# Side-chain replacements in a minibinder against a C-type lectin domain-containing protein

The target was a C-type lectin domain-containing protein from Sar, possibly a single domain of it.

Target sequence: MSLSASSVIVSGGGVRSVNQAYTAKEASEIPEGFAKVCRGQGWDTKSTWEKLNKGKSWYGAENGAYIYLNEMDGKWWIDAPSGEGVYIAKGDGSPSPVLSGWTPLDPSYAPVPTLTDTCS

Starting minibinder sequence: SREIEEIIRLLKELLKMDDEEESERNMREIARRLRAYGFGKPMSKPIVMFMSLVEEVEEAEYVSEELREKKREITEILIEVLEAELERERRRQ

The two are predicted to dock like this:
Amino acid sequence: MSLSASSVIVSGGGVRSVNQAYTAKEASEIPEGFAKVCRGQGWDTKSTWEKLNKGKSWYGAENGAYIYLNEMDGKWWIDAPSGEGVYIAKGDGSPSPVLSGWTPLDPSYAPVPTLTDTCS
Amino acid sequence: SREIEEIIRLLKELLKMDDEEESERNMREIARRLRAYGFGKPMSKPIVMFMSLVEEVEEAEYVSEELREKKREITEILIEVLEAELERERRRQ
Repeated sequence: MSLSASSVIVSGGGVRSVNQAYTAKEASEIPEGFAKVCRGQGWDTKSTWEKLNKGKSWYGAENGAYIYLNEMDGKWWIDAPSGEGVYIAKGDGSPSPVLSGWTPLDPSYAPVPTLTDTCS
Repeated sequence: SREIEEIIRLLKELLKMDDEEESERNMREIARRLRAYGFGKPMSKPIVMFMSLVEEVEEAEYVSEELREKKREITEILIEVLEAELERERRRQ
């Protein structure tokens, strides 16, 4: 058994809470931070997640930070545990997060992180 | 707010537009208004989706059926989230 691209390490980002190790999560799970944002905004959690992520797998850190592909914008998102978006990167068609091309959603979130794949 | 209502009106008109040149001009105006308005941070998700759509349409040689469907979906999502924003605003009264 091999789970290629089963984990990702995010390092050196200006938002320290996302500098974590992330493991692949089942498509049926929804990140808790995402759900929290949906509740606060009056968005239906399940339907919003399905519209954006379209039931794809995602990556979660122990502290609640998460990485997911938004199929609607074609971008990978790194969100803080709160569900706040921090960094985005254009996807390249791969099912794994891209390692480069990250931009901060706010200038105060600089510098952008380095991502490494810990599994082949 | 009045600006959110106007943005919603423009998005609803975008859904009815058949002419691609007119549609693209309308999309650029909507994008301008979205950038100028000071939305809270959770709105970054639907806003980035719309801005990404505008870029994709501007770069496309022609609007494919796939791109047209994406345009409809994103526009409908943005209308829904903006209407929720208006509802939250009204409940604070």

All structures and binding outcomes here were computed, and none was checked by experiment.

## Step 1: Glu73→Arg

With Glu73→Arg in helix 4, the binder was predicted to bind far worse, and the parent sequence was kept. Glu73 had rested against the target's Met72, whereas the variant could not be placed reliably. The charge reversal may have been unfavorable near the target's Lys54.

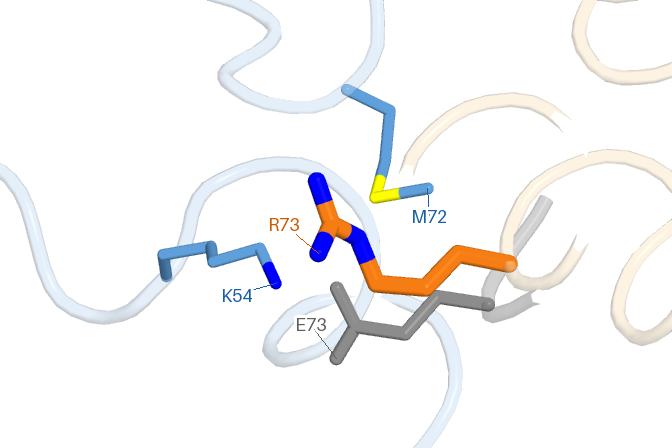
Glu73→Arg, with the old side chain in gray, the new one in orange, and target Lys54 and Met72 in blue. The close-ups each come from a single predicted structure, whose polar contacts are dashed; the text counts only contacts that most of the models share.

## Step 2: Pro42→Ile/Met49→Asn

The helix 3 pair Pro42→Ile/Met49→Asn was predicted to be very harmful and was dropped. Pro42 had packed against target Val37 and Gln41, and Met49 against target Leu52, Asn70, Met72 and Asp73. No trustworthy complex emerged afterward. Short, polar asparagine probably could not fill methionine's space, though either replacement could have been responsible.

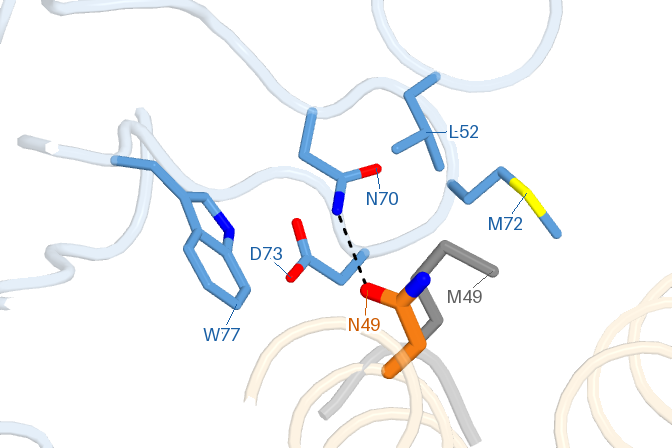
Met49→Asn beside target Leu52, Asn70, Met72, Asp73 and Trp77.

## Step 3: Lys45→His/Val48→Asp

Lys45→His/Val48→Asp, also in helix 3, made the design much less likely to bind, by the model, and was discarded. Lys45 had lain against target Phe34 and Trp77 and formed a salt bridge with Asp79, while Val48 had met target Trp77 and Ile88. The variant's placement was uncertain. Losing the bridge and burying a charge were both plausible costs.

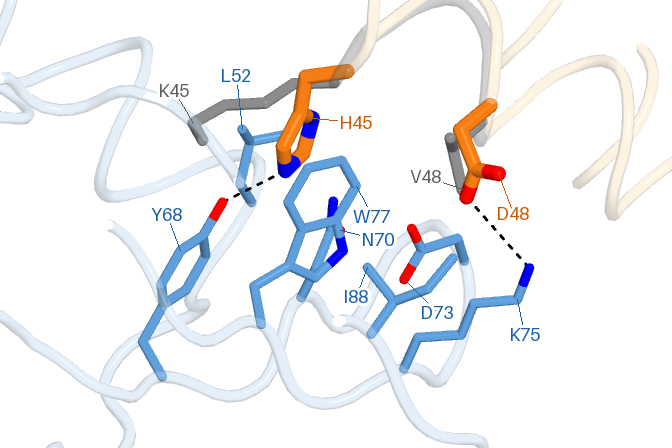
Lys45→His/Val48→Asp among target residues including Tyr68, Trp77 and Ile88.

## Step 4: Ser44→Gln

Ser44→Gln in helix 3 was predicted to be helpful and entered the parent sequence. Serine had only grazed target Trp77 and Leu105. Glutamine kept those light contacts and also reached target Gly85, suggesting that its extra length was useful.

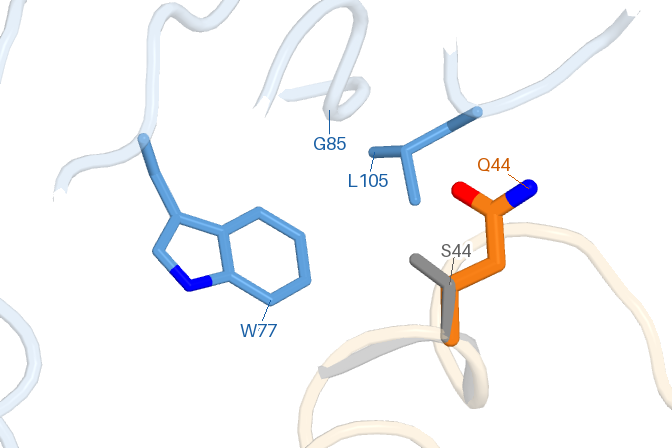
Ser44→Gln near target Trp77, Gly85 and Leu105.

## Step 5: Gln44→Asn

The Gln44→Asn variant was predicted to bind far worse, so glutamine stayed. Asparagine still brushed target Trp77 and Gly85 but traded Leu105 for Glu84. Among other shifts, the binder lost Pro42's packing with target Val37 and Glu80's salt bridge to target Lys51. The same amide on a shorter stem apparently fitted less well.

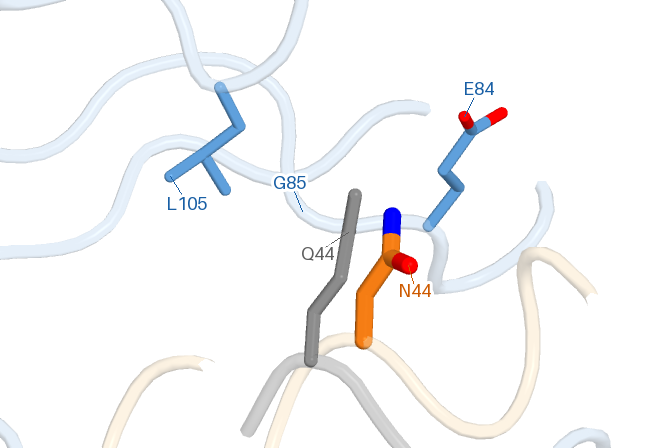
Gln44→Asn near target Glu84, Gly85 and Leu105.

## Step 6: Ser52→Gln/Arg88→Gln

Together, Ser52→Gln/Arg88→Gln were predicted to be very harmful, and neither was kept. In helix 3, Gln52 leaned on target Lys75 but lost serine's hydrogen bond to it and its packing with target Asp73. In helix 4, Gln88 retained contact with target Gln41 and added a hydrogen bond to its backbone. This cast suspicion on position 52, which was never tested alone.

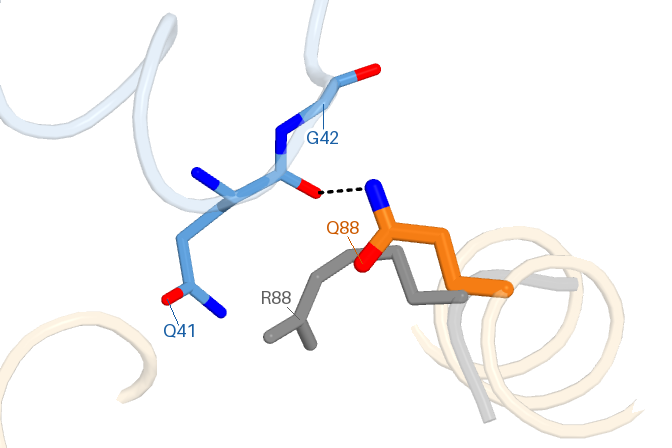
Arg88→Gln by target Gln41 and Gly42, with the old binder superimposed on the new pose.

## Step 7: Pro42→Ile/Ile74→Val

By the model, Pro42→Ile/Ile74→Val left the binder far less likely to bind, and the parent sequence stood. Ile42 packed against target Gln41 but no longer Val37, and the smaller Val74 in helix 4 scarcely reached target Met72. Binder Pro46 also lost its packing with target Trp43. Both helices seemed to fit more loosely.

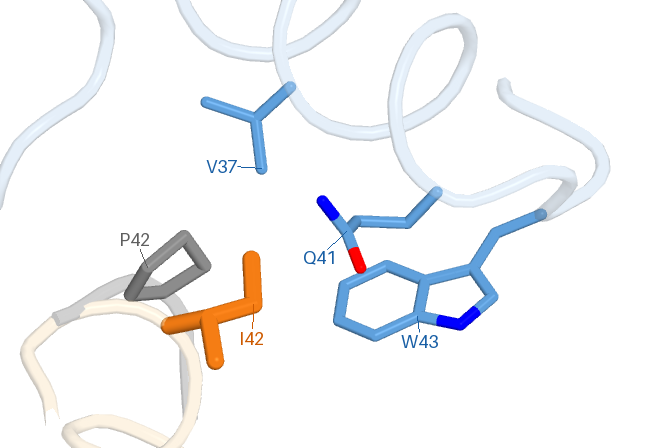
Pro42→Ile beside target Val37, Gln41 and Trp43.

## Step 8: Pro42→Ile/Lys70→Phe

The design carrying Pro42→Ile/Lys70→Phe was predicted to bind much worse and was set aside. Ile42 again gave up target Val37. In helix 4, Lys70 had skimmed target Met72, while phenylalanine found no lasting partner. Ile42 was a recurring suspect, but it had always come with another replacement.

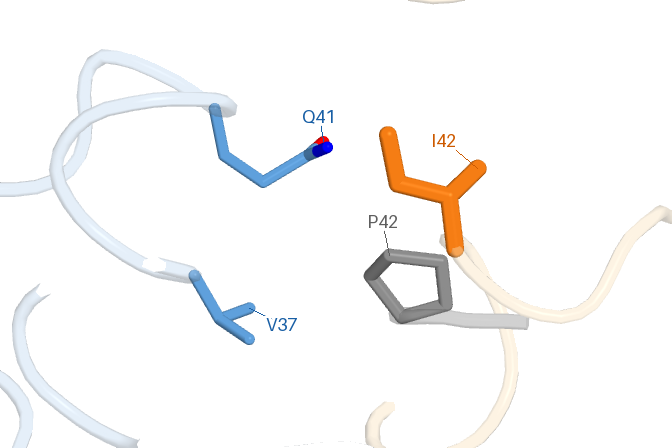
Pro42→Ile beside target Val37 and Gln41.

## Step 9: Pro42→Leu

On its own, Pro42→Leu was predicted to be harmful, so proline remained. Its packing with target Val37 and Gln41 gave way to glancing contacts with those residues and Trp43, and binder Arg88 no longer lay against Gln41. A larger hydrophobic side chain thus packed less closely, perhaps for lack of room.

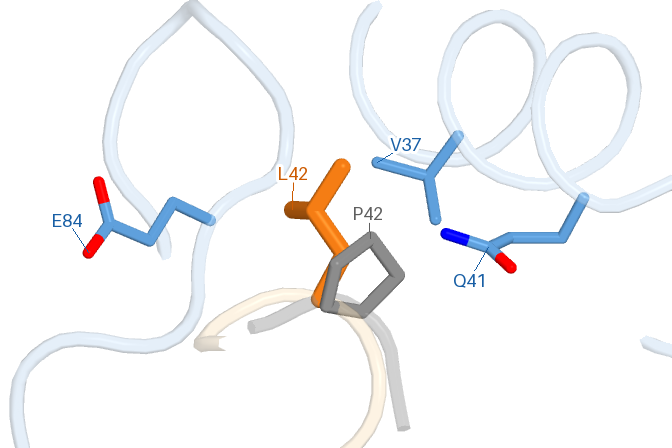
Pro42→Leu with target Val37, Gln41 and Glu84.

## Step 10: Lys45→Thr

Lys45→Thr was predicted to be harmless but offered no gain and was not adopted. Lysine's packing with target Phe34 and Trp77, hydrogen bond to Tyr68 and salt bridge to Asp79 were exchanged for faint contacts with target Leu52, Tyr68, Asn70 and Trp77. Binder Gln44 settled against target Leu105, but the contacts did not really explain this tolerance. In hindsight, Val48→Asp looked the likelier problem in step 3.

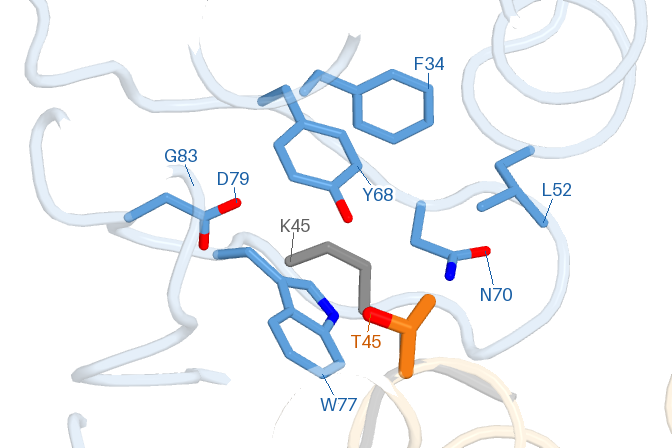
Lys45→Thr among target residues including Phe34, Tyr68, Trp77 and Asp79.

## Step 11: Pro42→Gly/Arg88→Lys

With Pro42→Gly/Arg88→Lys, the design was predicted to bind better and became the parent sequence. Gly42 only brushed target Val37, Gln41 and Trp43, and Lys88 swapped arginine's packing against Gln41 for a hydrogen bond to its backbone. Binder Gln44 now packed with target Trp77 and Gly85 and hydrogen-bonded to the Gly85 backbone, although helix 4 lost packing and a salt bridge at target Lys51. Glycine may have let helix 3 reseat itself, but neither replacement could be credited alone.

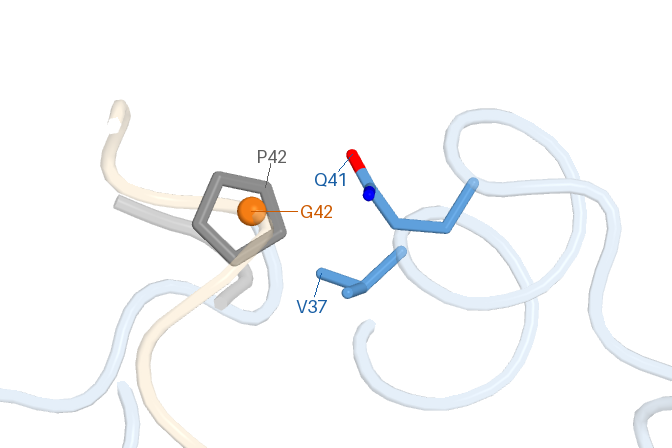
Pro42→Gly beside target Val37 and Gln41.

## Step 12: Lys41→Asn/Met49→Ile

Lys41→Asn/Met49→Ile in helix 3 made binding less likely, by the model, and was not carried forward. Lys41 had formed salt bridges with target Glu84 and Asp106 and a hydrogen bond with Tyr109, whereas neutral asparagine merely grazed Glu84. Ile49 preserved the packing against target Met72 and Asp73. The lost charge was a plausible cause, though isoleucine's branched shape may also have mattered.

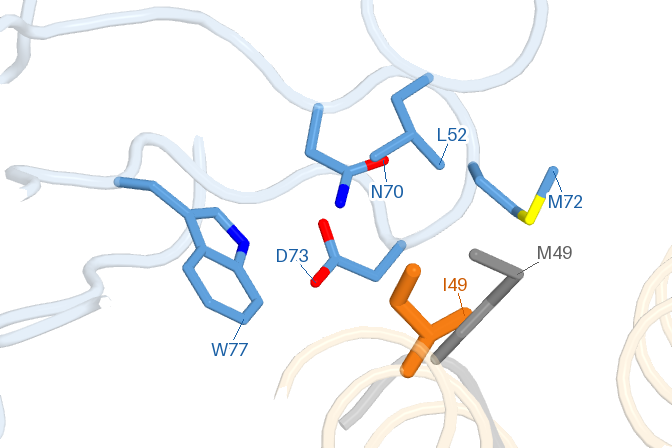
Met49→Ile among target Leu52, Asn70, Met72, Asp73 and Trp77.

## Step 13: Gly42→Tyr

The replacement Gly42→Tyr was predicted to be very harmful, and glycine stayed. The ring packed against target Val37 and Gln41, which glycine had hardly touched. However, the binder lost Lys41's bridge to target Asp106, Pro46's packing with target Trp43 and Lys88's bond to the Gln41 backbone. As with leucine, bulk here seemed to disturb contacts elsewhere.

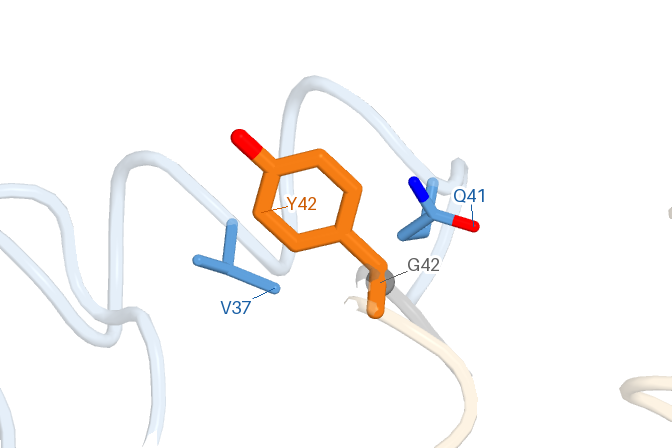
Gly42→Tyr beside target Val37 and Gln41.

## Step 14: Met43→Glu

After Met43→Glu in helix 3, the binder was predicted to bind far worse, and methionine was retained. It had only lightly touched target Gln41, and glutamate made no stable contact. Binder Gln44 lost its packing with target Trp77, and binder Lys88 its bond to the Gln41 backbone, so the new charge may have acted indirectly by shifting the helices.

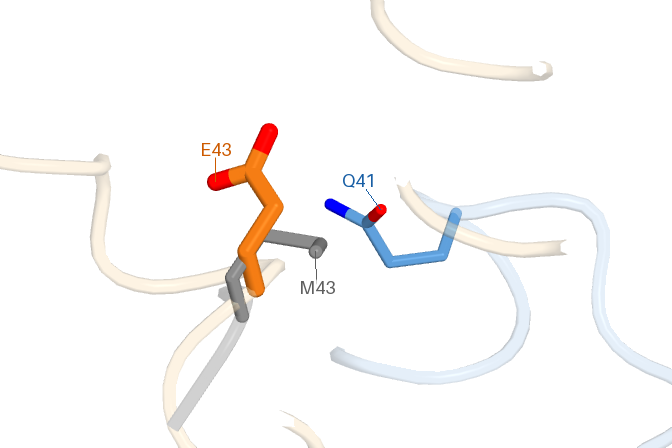
Met43→Glu near target Gln41.

## Step 15: Ile77→Phe

Ile77→Phe in helix 4 made the design more likely to bind, by the model, and joined the parent sequence. Isoleucine had just reached target Lys51 and Met72, while phenylalanine lay against Thr48, Leu52 and Met72. The ring probably covered this largely nonpolar patch more fully. Binder Lys45 and Val48 also gained contacts, while Lys41 and Gln44 lost some.

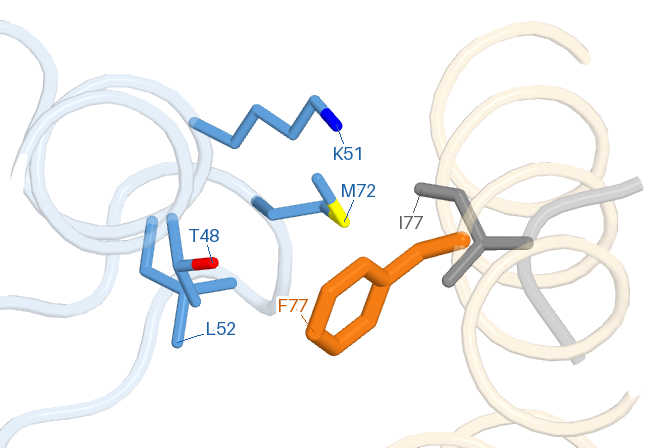
Ile77→Phe with target Thr48, Lys51, Leu52 and Met72.

## Step 16: Lys70→Gln

The Lys70→Gln variant was predicted to bind about as well as the parent sequence, which was kept. Lysine's packing against target Asp73 became light contact with Met72, Asp73 and Gly74. A new salt bridge from binder Glu56 to target Lys75 may have compensated.

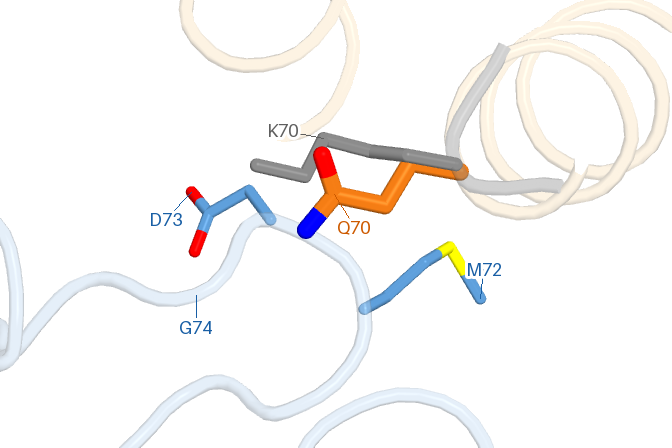
Lys70→Gln near target Met72, Asp73 and Gly74.

## Step 17: Glu69→Arg

Glu69→Arg in helix 4 was predicted to be harmless, without benefit, and was left out. Glutamate had lacked a steady partner. Arginine hydrogen-bonded to the backbone of target Glu71 and Met72 but approached the target's positively charged Lys54, so attraction and repulsion may have cancelled.

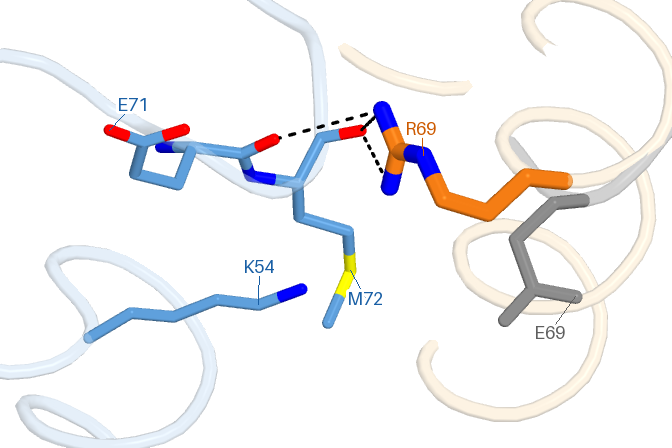
Glu69→Arg near target Lys54, Glu71 and Met72.

## The resulting design

The best design, from step 15, carried Pro42→Gly/Ser44→Gln/Ile77→Phe/Arg88→Lys. It was predicted to bind far better than the start, with a confidently modelled interface.

Final sequence: SREIEEIIRLLKELLKMDDEEESERNMREIARRLRAYGFGKGMQKPIVMFMSLVEEVEEAEYVSEELREKKREITEFLIEVLEAELEKERRRQ

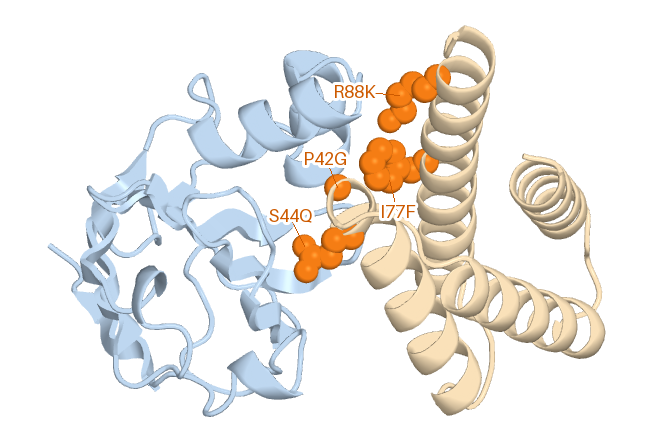
The final complex, with the target in pale blue, the binder in pale orange and the replaced side chains as orange spheres.

## What this target wanted from a binder

On binder helix 3, the predictions favored a long polar Gln44 reaching the backbone of target Gly85, and nonpolar Pro46, Val48 and Met49 against target Trp43, Trp77 and the Leu52/Met72 patch, respectively. Position 42 fared best with compact glycine or proline. Small Ser52 hydrogen-bonded to target Lys75, though it, Val48 and Met49 were replaced only in pairs. Binder Lys45 was well connected, yet threonine could stand in for it.

On helix 4, they favored an aromatic Phe77 over target Thr48, Leu52 and Met72, with nonpolar Ile74 alongside. Acidic Glu73 and Glu80 paired with target Lys54 and Lys51, and Lys88 donated a hydrogen bond to the backbone of target Gln41.

The predictions argued against bulk at binder position 42, a shorter side chain at 44, glutamate at 43 and arginine at 73. Less conclusively, they also disfavored charged or polar residues at 48 and 49 and the loss of the positive charge at 41.